Nanobody substitutions against the FAD assembly factor SdhE

The site on SdhE, an FAD assembly factor from a Rhodospirillaceae bacterium, posed a problem of mixed chemistry. On a largely helical surface, the hydrocarbon side chains of several leucines lay alongside charged and polar groups. A binder had to cover the former without stripping water from the latter and leaving them unpartnered. All structures and outcomes described here were predicted by a model, and none was measured.

Target sequence: MDDRRKRILYRANHRGMTETDRLLGGFADAHLDAMTGPELDEFELLLDQGDNELLSWILADAPDNPDFAGNLVLKRIIAFKNNL

Starting nanobody, 122 residues: QVQLQESGGGLVQAGGSLRLSCAASGTISSVFYLGWYRQAPGKERELVAGIIGDEKIIYADSVKGRFTISRDNAKNTVYLQMNSLKPEDTAVYYCAVLLLDEGDSSSLRLYWGQGTQVTVSS

Backbone model:
Amino acid sequence: MDDRRKRILYRANHRGMTETDRLLGGFADAHLDAMTGPELDEFELLLDQGDNELLSWILADAPDNPDFAGNLVLKRIIAFKNNL
Amino acid sequence: QVQLQESGGGLVQAGGSLRLSCAASGTISSVFYLGWYRQAPGKERELVAGIIGDEKIIYADSVKGRFTISRDNAKNTVYLQMNSLKPEDTAVYYCAVLLLDEGDSSSLRLYWGQGTQVTVSS
Repeated sequence: MDDRRKRILYRANHRGMTETDRLLGGFADAHLDAMTGPELDEFELLLDQGDNELLSWILADAPDNPDFAGNLVLKRIIAFKNNL
Repeated sequence: QVQLQESGGGLVQAGGSLRLSCAASGTISSVFYLGWYRQAPGKERELVAGIIGDEKIIYADSVKGRFTISRDNAKNTVYLQMNSLKPEDTAVYYCAVLLLDEGDSSSLRLYWGQGTQVTVSS
């Protein structure tokens, strides 16, 4: 695993809120290694968001911020949660 | 491993109230999220209300100010108080819990109840 993916994996697992650590960390553990460059870009944008915003989007099955309506990694995280 | 039992649904006139309950049984290690979802015929399931962690509460815009989610930790039960009910609230209501599976602290599981019908007549 390259350094960029290692940093993303670390960030996904060390959010400071256990709920997001387990959801984002679990998703990253399962999918990160196979992500393309554009997908890594989208994931990093998500990781820049606050935990409260991310959790509310994931649990509501949709973002409430239109800037993220087209984020395909968010859609994949939502699908990951729904198949847990 | 965890089983959820909803109760409190029924038929009610518009403007009325219902209180839904969801009792959790079985073995739990941690509860990350407790929530209520609903699904009307021909529609996708949607979030109604949820409790994240200890006290963060989220509501769908369509129910804000009318519905209140709460929990009783001693009884391992989550409630949905539904006031000022409208015909568009008619749906099957499901409770859901997201928790760590016993024996594997990195494994999350999403559990669903069987659902309870709420019908609001005009």

Residues are numbered sequentially along each chain, without an antibody numbering scheme. Every substitution was in the nanobody, and each mutant was compared with the working design, the best one up to that point.

1. Leu108Phe, in CDR3, scored below the starting design. The leucine had rested against target Arg22, Leu23 and Leu84, whereas the mutant could not be placed on the target with confidence. A rigid aromatic ring may have been a poor fit among those side chains, and leucine was kept.

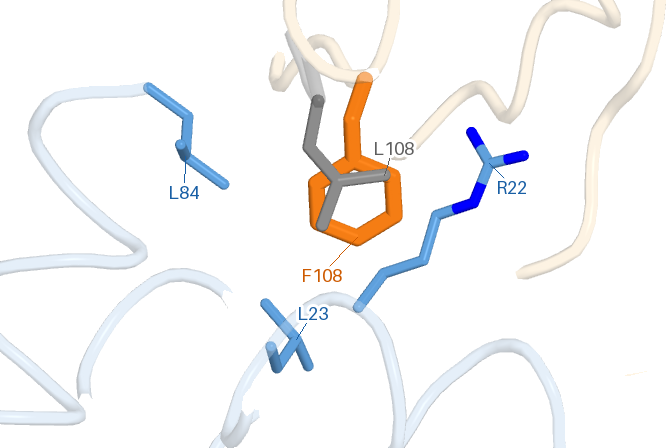
Leu108Phe beside target Arg22, Leu23 and Leu84, with the old side chain gray, the new one orange and target residues blue. Each close-up shows one of several predicted models, with close polar atoms joined by dashes; the text counts only contacts that most of the models share.

2. Ser105Asp, in CDR3, left predicted binding about the same. The serine had no consistent contact, and the aspartate only grazed target Arg22, while binder Lys56 lost its packing on target Asn52. Opposite charges came close without forming a salt bridge, and the substitution was not retained.

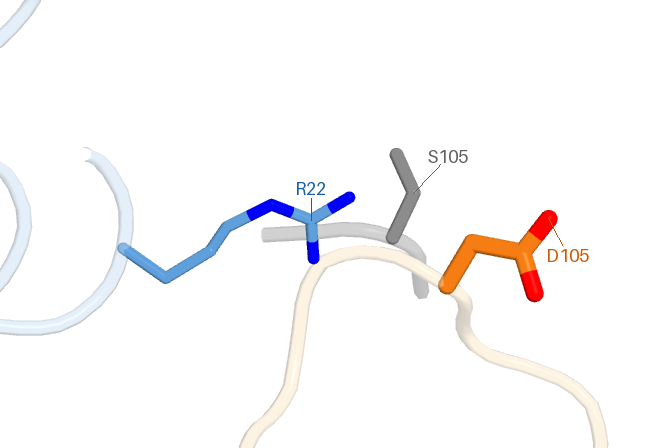
Ser105Asp with target Arg22.

3. With Leu98Asn, in CDR3, predicted affinity decreased sharply. Leu98 had lain against target Leu23, and no reliable pose emerged for the mutant. Asparagine is similar in size but polar, so the loss of a hydrophobic contact was a plausible cause. Leucine stayed.

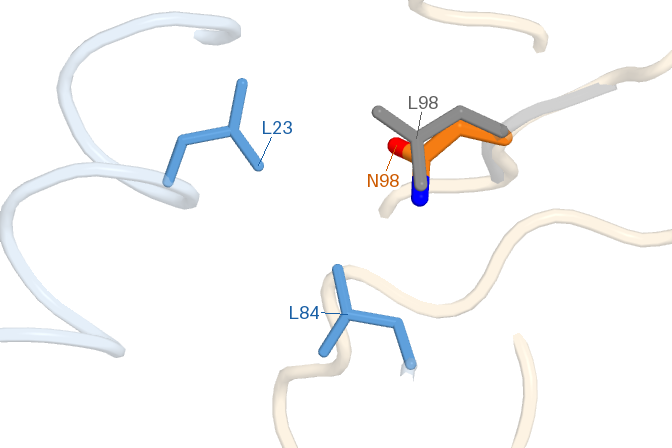
Leu98Asn with target Leu23 and Leu84, the mutant superimposed on the earlier design's pose.

4. Ser106Asn, also in CDR3, scored level with the working design. A marginal contact with target Arg22 became a hydrogen bond. Such a bond may do little more than replace those both partners make with water, and the serine was kept.

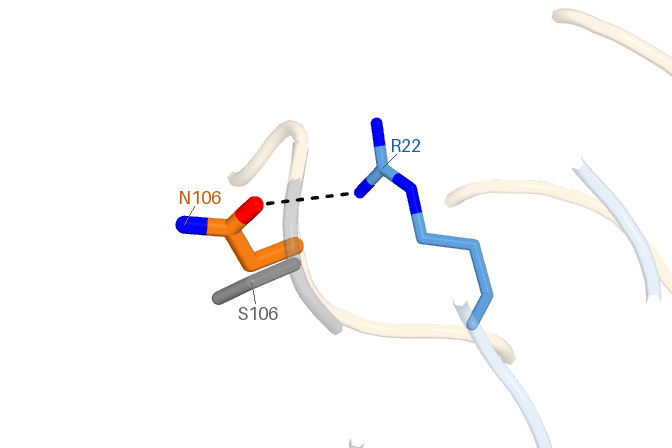
Ser106Asn with target Arg22.

5. Tyr33Phe, in CDR1, increased predicted affinity and became the working design. Both rings packed against target Leu59, and binder framework Arg45 gained a hydrogen bond to target Asn82. The tyrosine hydroxyl had made no hydrogen bond to the target, so removing it probably gave the leucine a more uniformly nonpolar neighbor while preserving the ring.

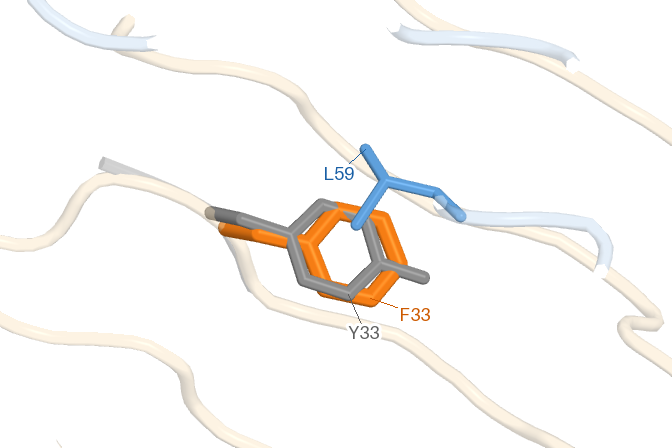
Tyr33Phe with target Leu59.

6. The Ile52Phe mutant, in CDR2, was expected to be a much weaker binder. Isoleucine had sat against target Leu55 and Leu59, but with phenylalanine the model found no convincing arrangement of the complex. The space beside those leucines may have been too tight for a ring, and isoleucine remained.

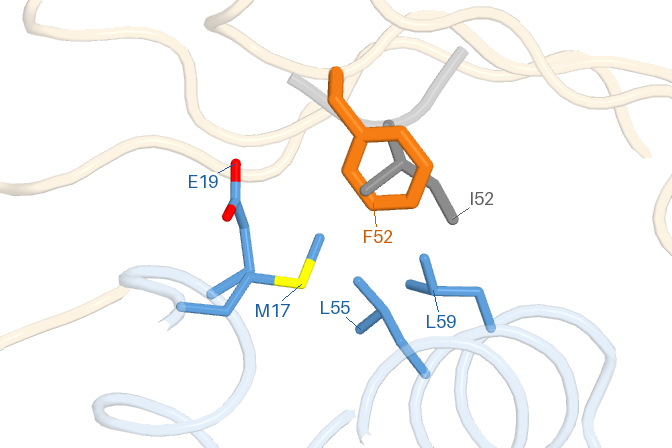
Ile52Phe with target Met17, Glu19, Leu55 and Leu59.

7. Leu110Asn, in CDR3, scored far below the working design and was dropped. The leucine had covered target Lys81, Asn82 and Leu84. Asparagine still touched Leu84 and hydrogen-bonded to the Lys81 backbone, but no longer packed on Lys81 or Asn82. The new bond apparently could not repay the loss of nonpolar coverage.

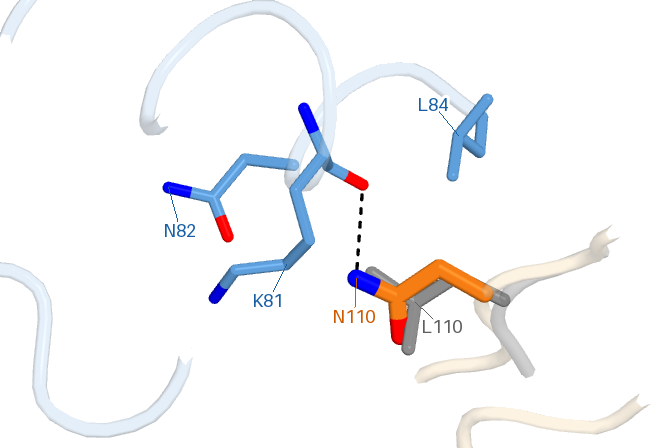
Leu110Asn with target Lys81, Asn82 and Leu84.

8. Predicted binding was stronger with Gly53Arg, in CDR2, which joined Phe33 in the working design. Glycine had only brushed target Glu19, whereas arginine formed a salt bridge with it and packed on target Met17. Binder Phe32 traded target Thr18 and Arg22 for Leu55, binder Leu100 picked up Thr18, and binder Arg45 lost a salt bridge to target Asp61. A long side chain with a positive tip probably suited the neighboring methionine and glutamate, though the repacking may also have contributed.

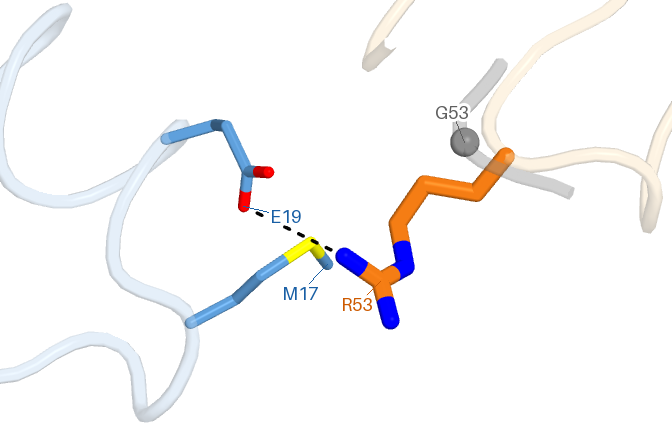
Gly53Arg with target Met17 and Glu19.

9. Glu102Pro, in CDR3, decreased predicted affinity and was discarded. Neither residue touched the target consistently. Elsewhere, binder Phe32 exchanged target Leu55 for Thr18, binder Leu100 lost Thr18, and binder Arg53 gained packing on target Glu19. Proline restricts the backbone and may have altered the loop, but no direct contact explained the result.

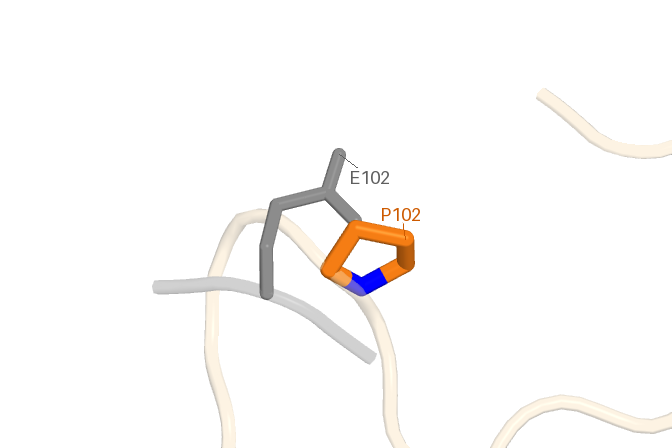
Glu102Pro, with no target residue near enough to be drawn.

10. Phe32Leu, in CDR1, scored below the working design. The ring had spanned target Met17, Glu19 and Leu55, while leucine reached only Glu19. Binder Leu100 also shifted from target Thr18 to Arg22, and binder Ser106 lost a backbone hydrogen bond to that arginine. The smaller side chain seemed unable to bridge the patch, so phenylalanine stayed.

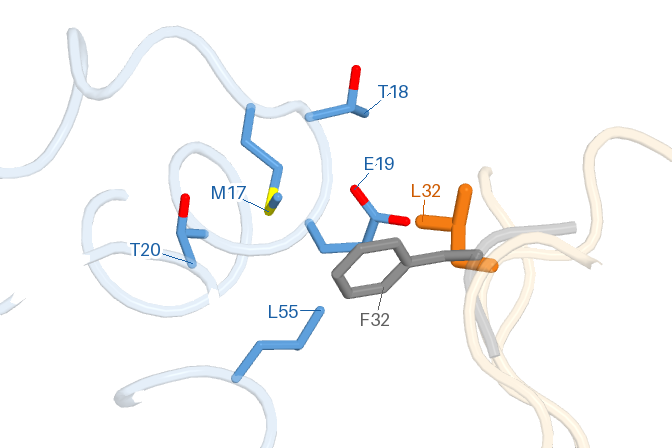
Phe32Leu with target Met17, Thr18, Glu19, Thr20 and Leu55.

11. Next door, Phe33Leu made predicted binding much weaker and was rejected. Leucine still packed on target Leu59, but binder Phe32 lost target Leu55. Taken with the tyrosine result, this suggested that position 33 preferred a plain aromatic ring, which may also have supported its neighbor.

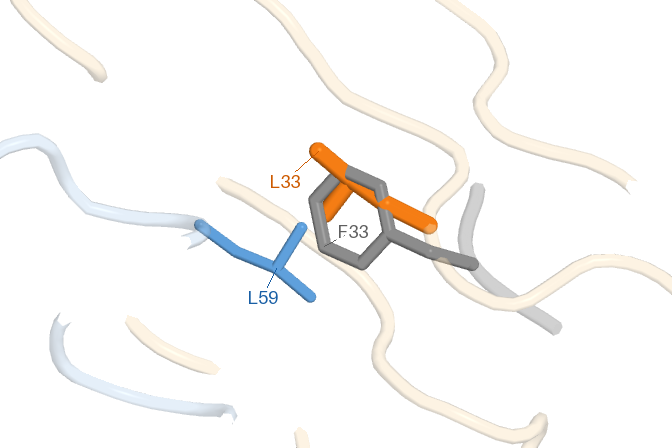
Phe33Leu with target Leu59.

12. Ile58Arg, just after CDR2, scored far below the working design and was not kept. Isoleucine had lightly touched target Ser56 and Leu59, and arginine made equally slight contact with target Asn52 and Ser56. Binder Arg53 lost target Met17, binder Leu100 lost target Thr18, and binder Phe32 moved from target Leu55 to Thr18 and Arg22. Binder Arg45 regained its salt bridge to target Asp61, but the new arginine found no acidic partner, which may have made its charge costly.

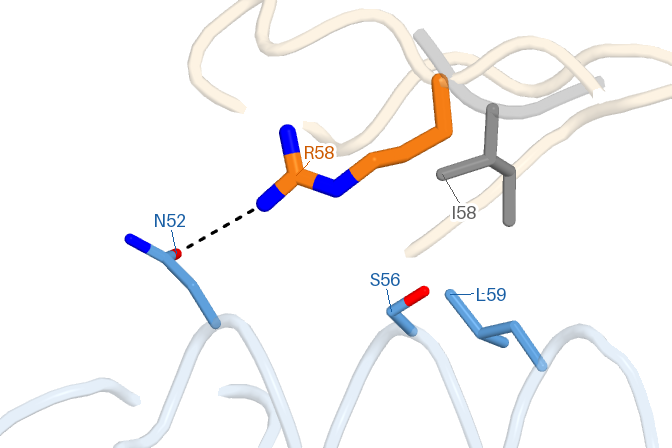
Ile58Arg with target Asn52, Ser56 and Leu59.

13. Ile58His also brought a large decrease in predicted affinity. In place of the light contacts with target Ser56 and Leu59, histidine packed on target Ala60. The contacts alone did not account for so large a drop, although both polar replacements had now fared poorly here. Isoleucine stayed in place.

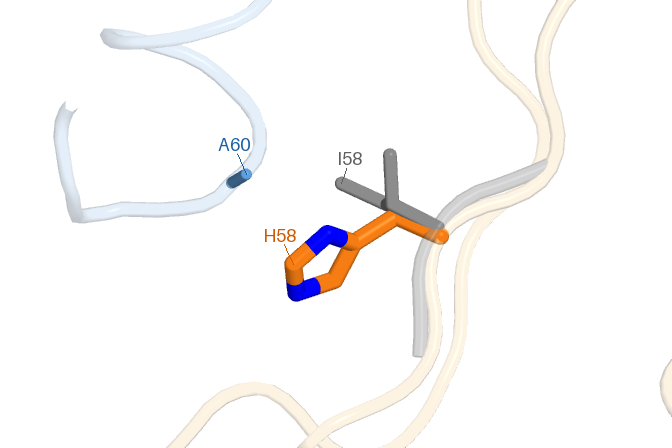
Ile58His with target Ala60, the old binder superimposed on the new pose.

14. The Ser105Glu mutant, in CDR3, was expected to be a weaker binder and was set aside. By this stage Ser105 made a backbone hydrogen bond to target Arg22, while glutamate had no lasting contact. Binder Phe32, Arg53 and Leu100 lost target Leu55, Met17 and Thr18, respectively, though Phe32 gained Thr18 and Arg53 gained packing on target Glu19. Like aspartate earlier, glutamate formed no salt bridge, and here it may also have unsettled the loop.

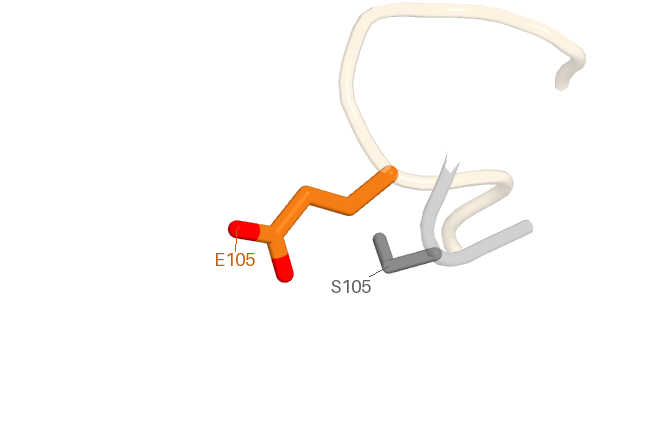
Ser105Glu, with no target residue within drawing range.

15. With Leu100Phe, in CDR3, predicted binding was weaker, so leucine was retained. The ring kept the leucine's contacts with target Thr18 and Glu19 and added Arg22, while binder Arg53 gained packing on Glu19. These additions did not explain the decline, although a larger hydrophobic group might have screened polar target atoms from water.

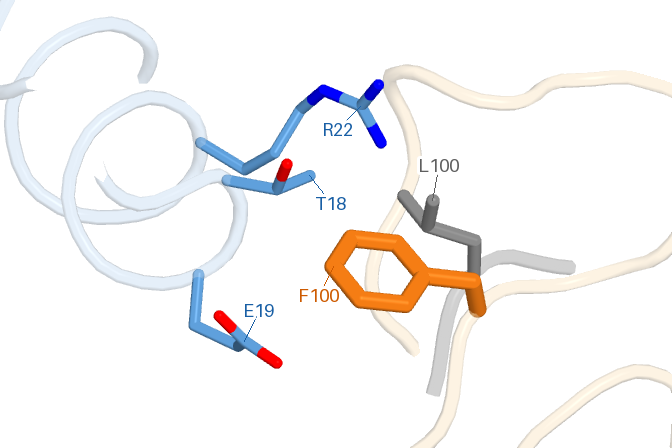
Leu100Phe with target Thr18, Glu19 and Arg22.

16. Leu108Ile, in CDR3, scored far below the working design and went no further. Isoleucine preserved contact with target Arg22, Leu23 and Leu84 but did not reach Glu19. Binder Leu100 lost target Thr18, and binder Arg53 gained packing on Glu19. Since both isoleucine and phenylalanine fell short, this position probably depended on leucine's particular shape as well as its hydrophobicity.

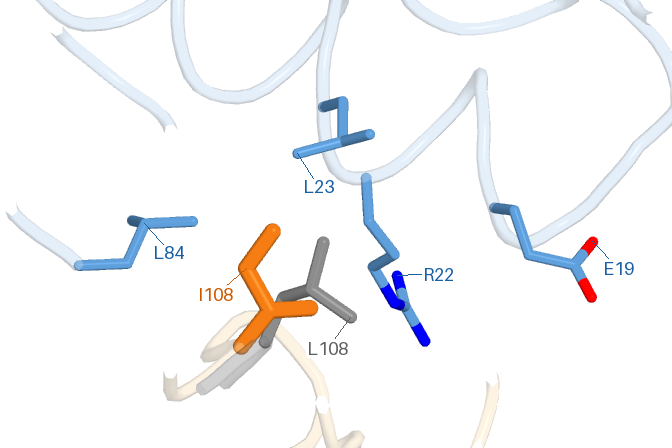
Leu108Ile with target Glu19, Arg22, Leu23 and Leu84.

17. Predicted affinity increased with Ile58Leu, which was carried into the working design. Where isoleucine had only skimmed target Ser56 and Leu59, leucine packed against Ser56. Moving the branch one carbon outward probably improved the fit without introducing the polarity of arginine or histidine.

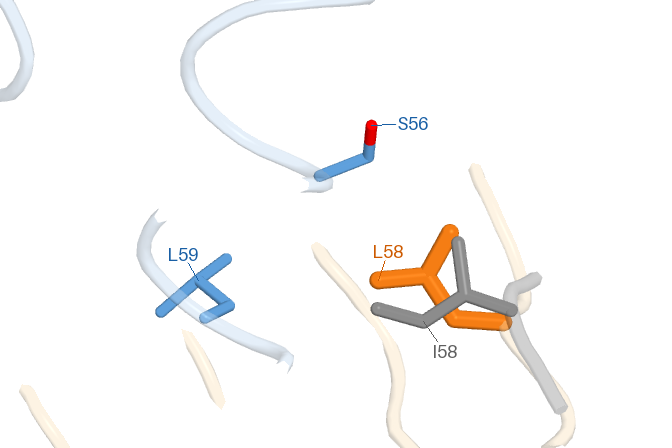
Ile58Leu with target Ser56 and Leu59.

18. Ser30Phe, in CDR1, scored below the new working design and was dropped. Serine had grazed target Glu19, and the ring found no stable contact. Binder Phe32 exchanged target Leu55 for Thr18, and binder Leu100 lost Glu19. Binder Arg53 lost target Met17 but recovered its Glu19 salt bridge, which was absent from this working design, and binder Ile52 gained Leu55. The ring may have disturbed its neighbors while burying nothing against the target itself.

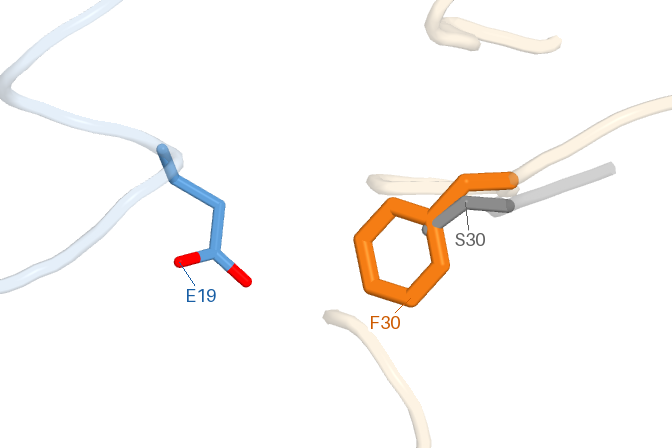
Ser30Phe with target Glu19.

19. Phe32Leu, now tested alongside Leu58, again decreased predicted affinity and was not kept. Leucine held on to target Glu19 but lost Leu55. Binder Arg53 exchanged target Met17 for packing and a salt bridge with Glu19, which binder Leu100 and Leu108 no longer touched. In both backgrounds, the reach of the ring appeared to matter.

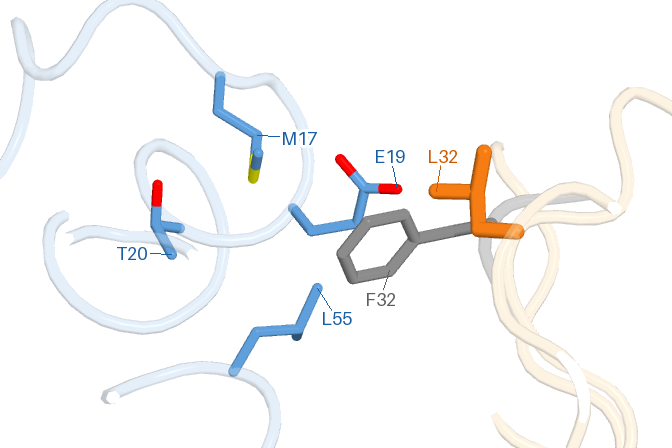
Phe32Leu with target Met17, Glu19, Thr20 and Leu55.

The best design overall was mutant 17, which combined Tyr33Phe, Gly53Arg and Ile58Leu. It scored far above the starting nanobody, and its interface was predicted with moderate confidence.

Final sequence: QVQLQESGGGLVQAGGSLRLSCAASGTISSVFFLGWYRQAPGKERELVAGIIRDEKILYADSVKGRFTISRDNAKNTVYLQMNSLKPEDTAVYYCAVLLLDEGDSSSLRLYWGQGTQVTVSS

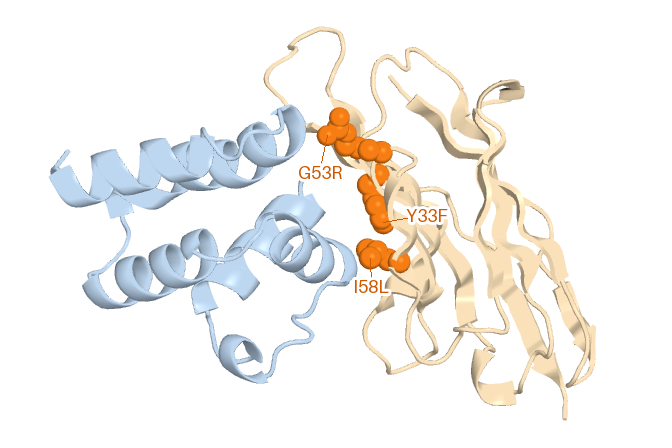
The whole final complex, with the target pale blue, the binder pale orange and side chains that differ from the start as orange spheres.

The predictions favored closely fitted nonpolar side chains across this site. Around target Leu55, Ser56 and Leu59, that meant phenylalanines at binder positions 32 and 33, isoleucine at 52 and leucine at 58. Toward target Leu23 and the end of the chain at Leu84, it meant leucines at 98, 108 and 110, although Leu98 was not among the final modelled contacts. Leucine was also preferred to a ring at 100, beside target Glu19.

The favored charged addition was arginine at binder position 53, which lay against target Met17 and formed a salt bridge with Glu19 in some models, though not the final one. Binder Ser105 and Ser106 made backbone hydrogen bonds to target Arg22, and the replacements tried there brought no gain. In the binder framework, Tyr37 hydrogen-bonded to the target Leu59 backbone, Arg45 bonded to target Asn82, and Leu47 rested on target Ala60, but none of these was varied.

The predictions argued against polar side chains at binder positions 58, 98 and 110, rings at 30, 52, 100 and 108, and shrinking either CDR1 phenylalanine to leucine. They also disfavored proline at 102, glutamate at 105 and even isoleucine at 108. An extra contact or hydrogen bond did not reliably strengthen predicted binding, and side-chain shape appeared to count as much as chemical class.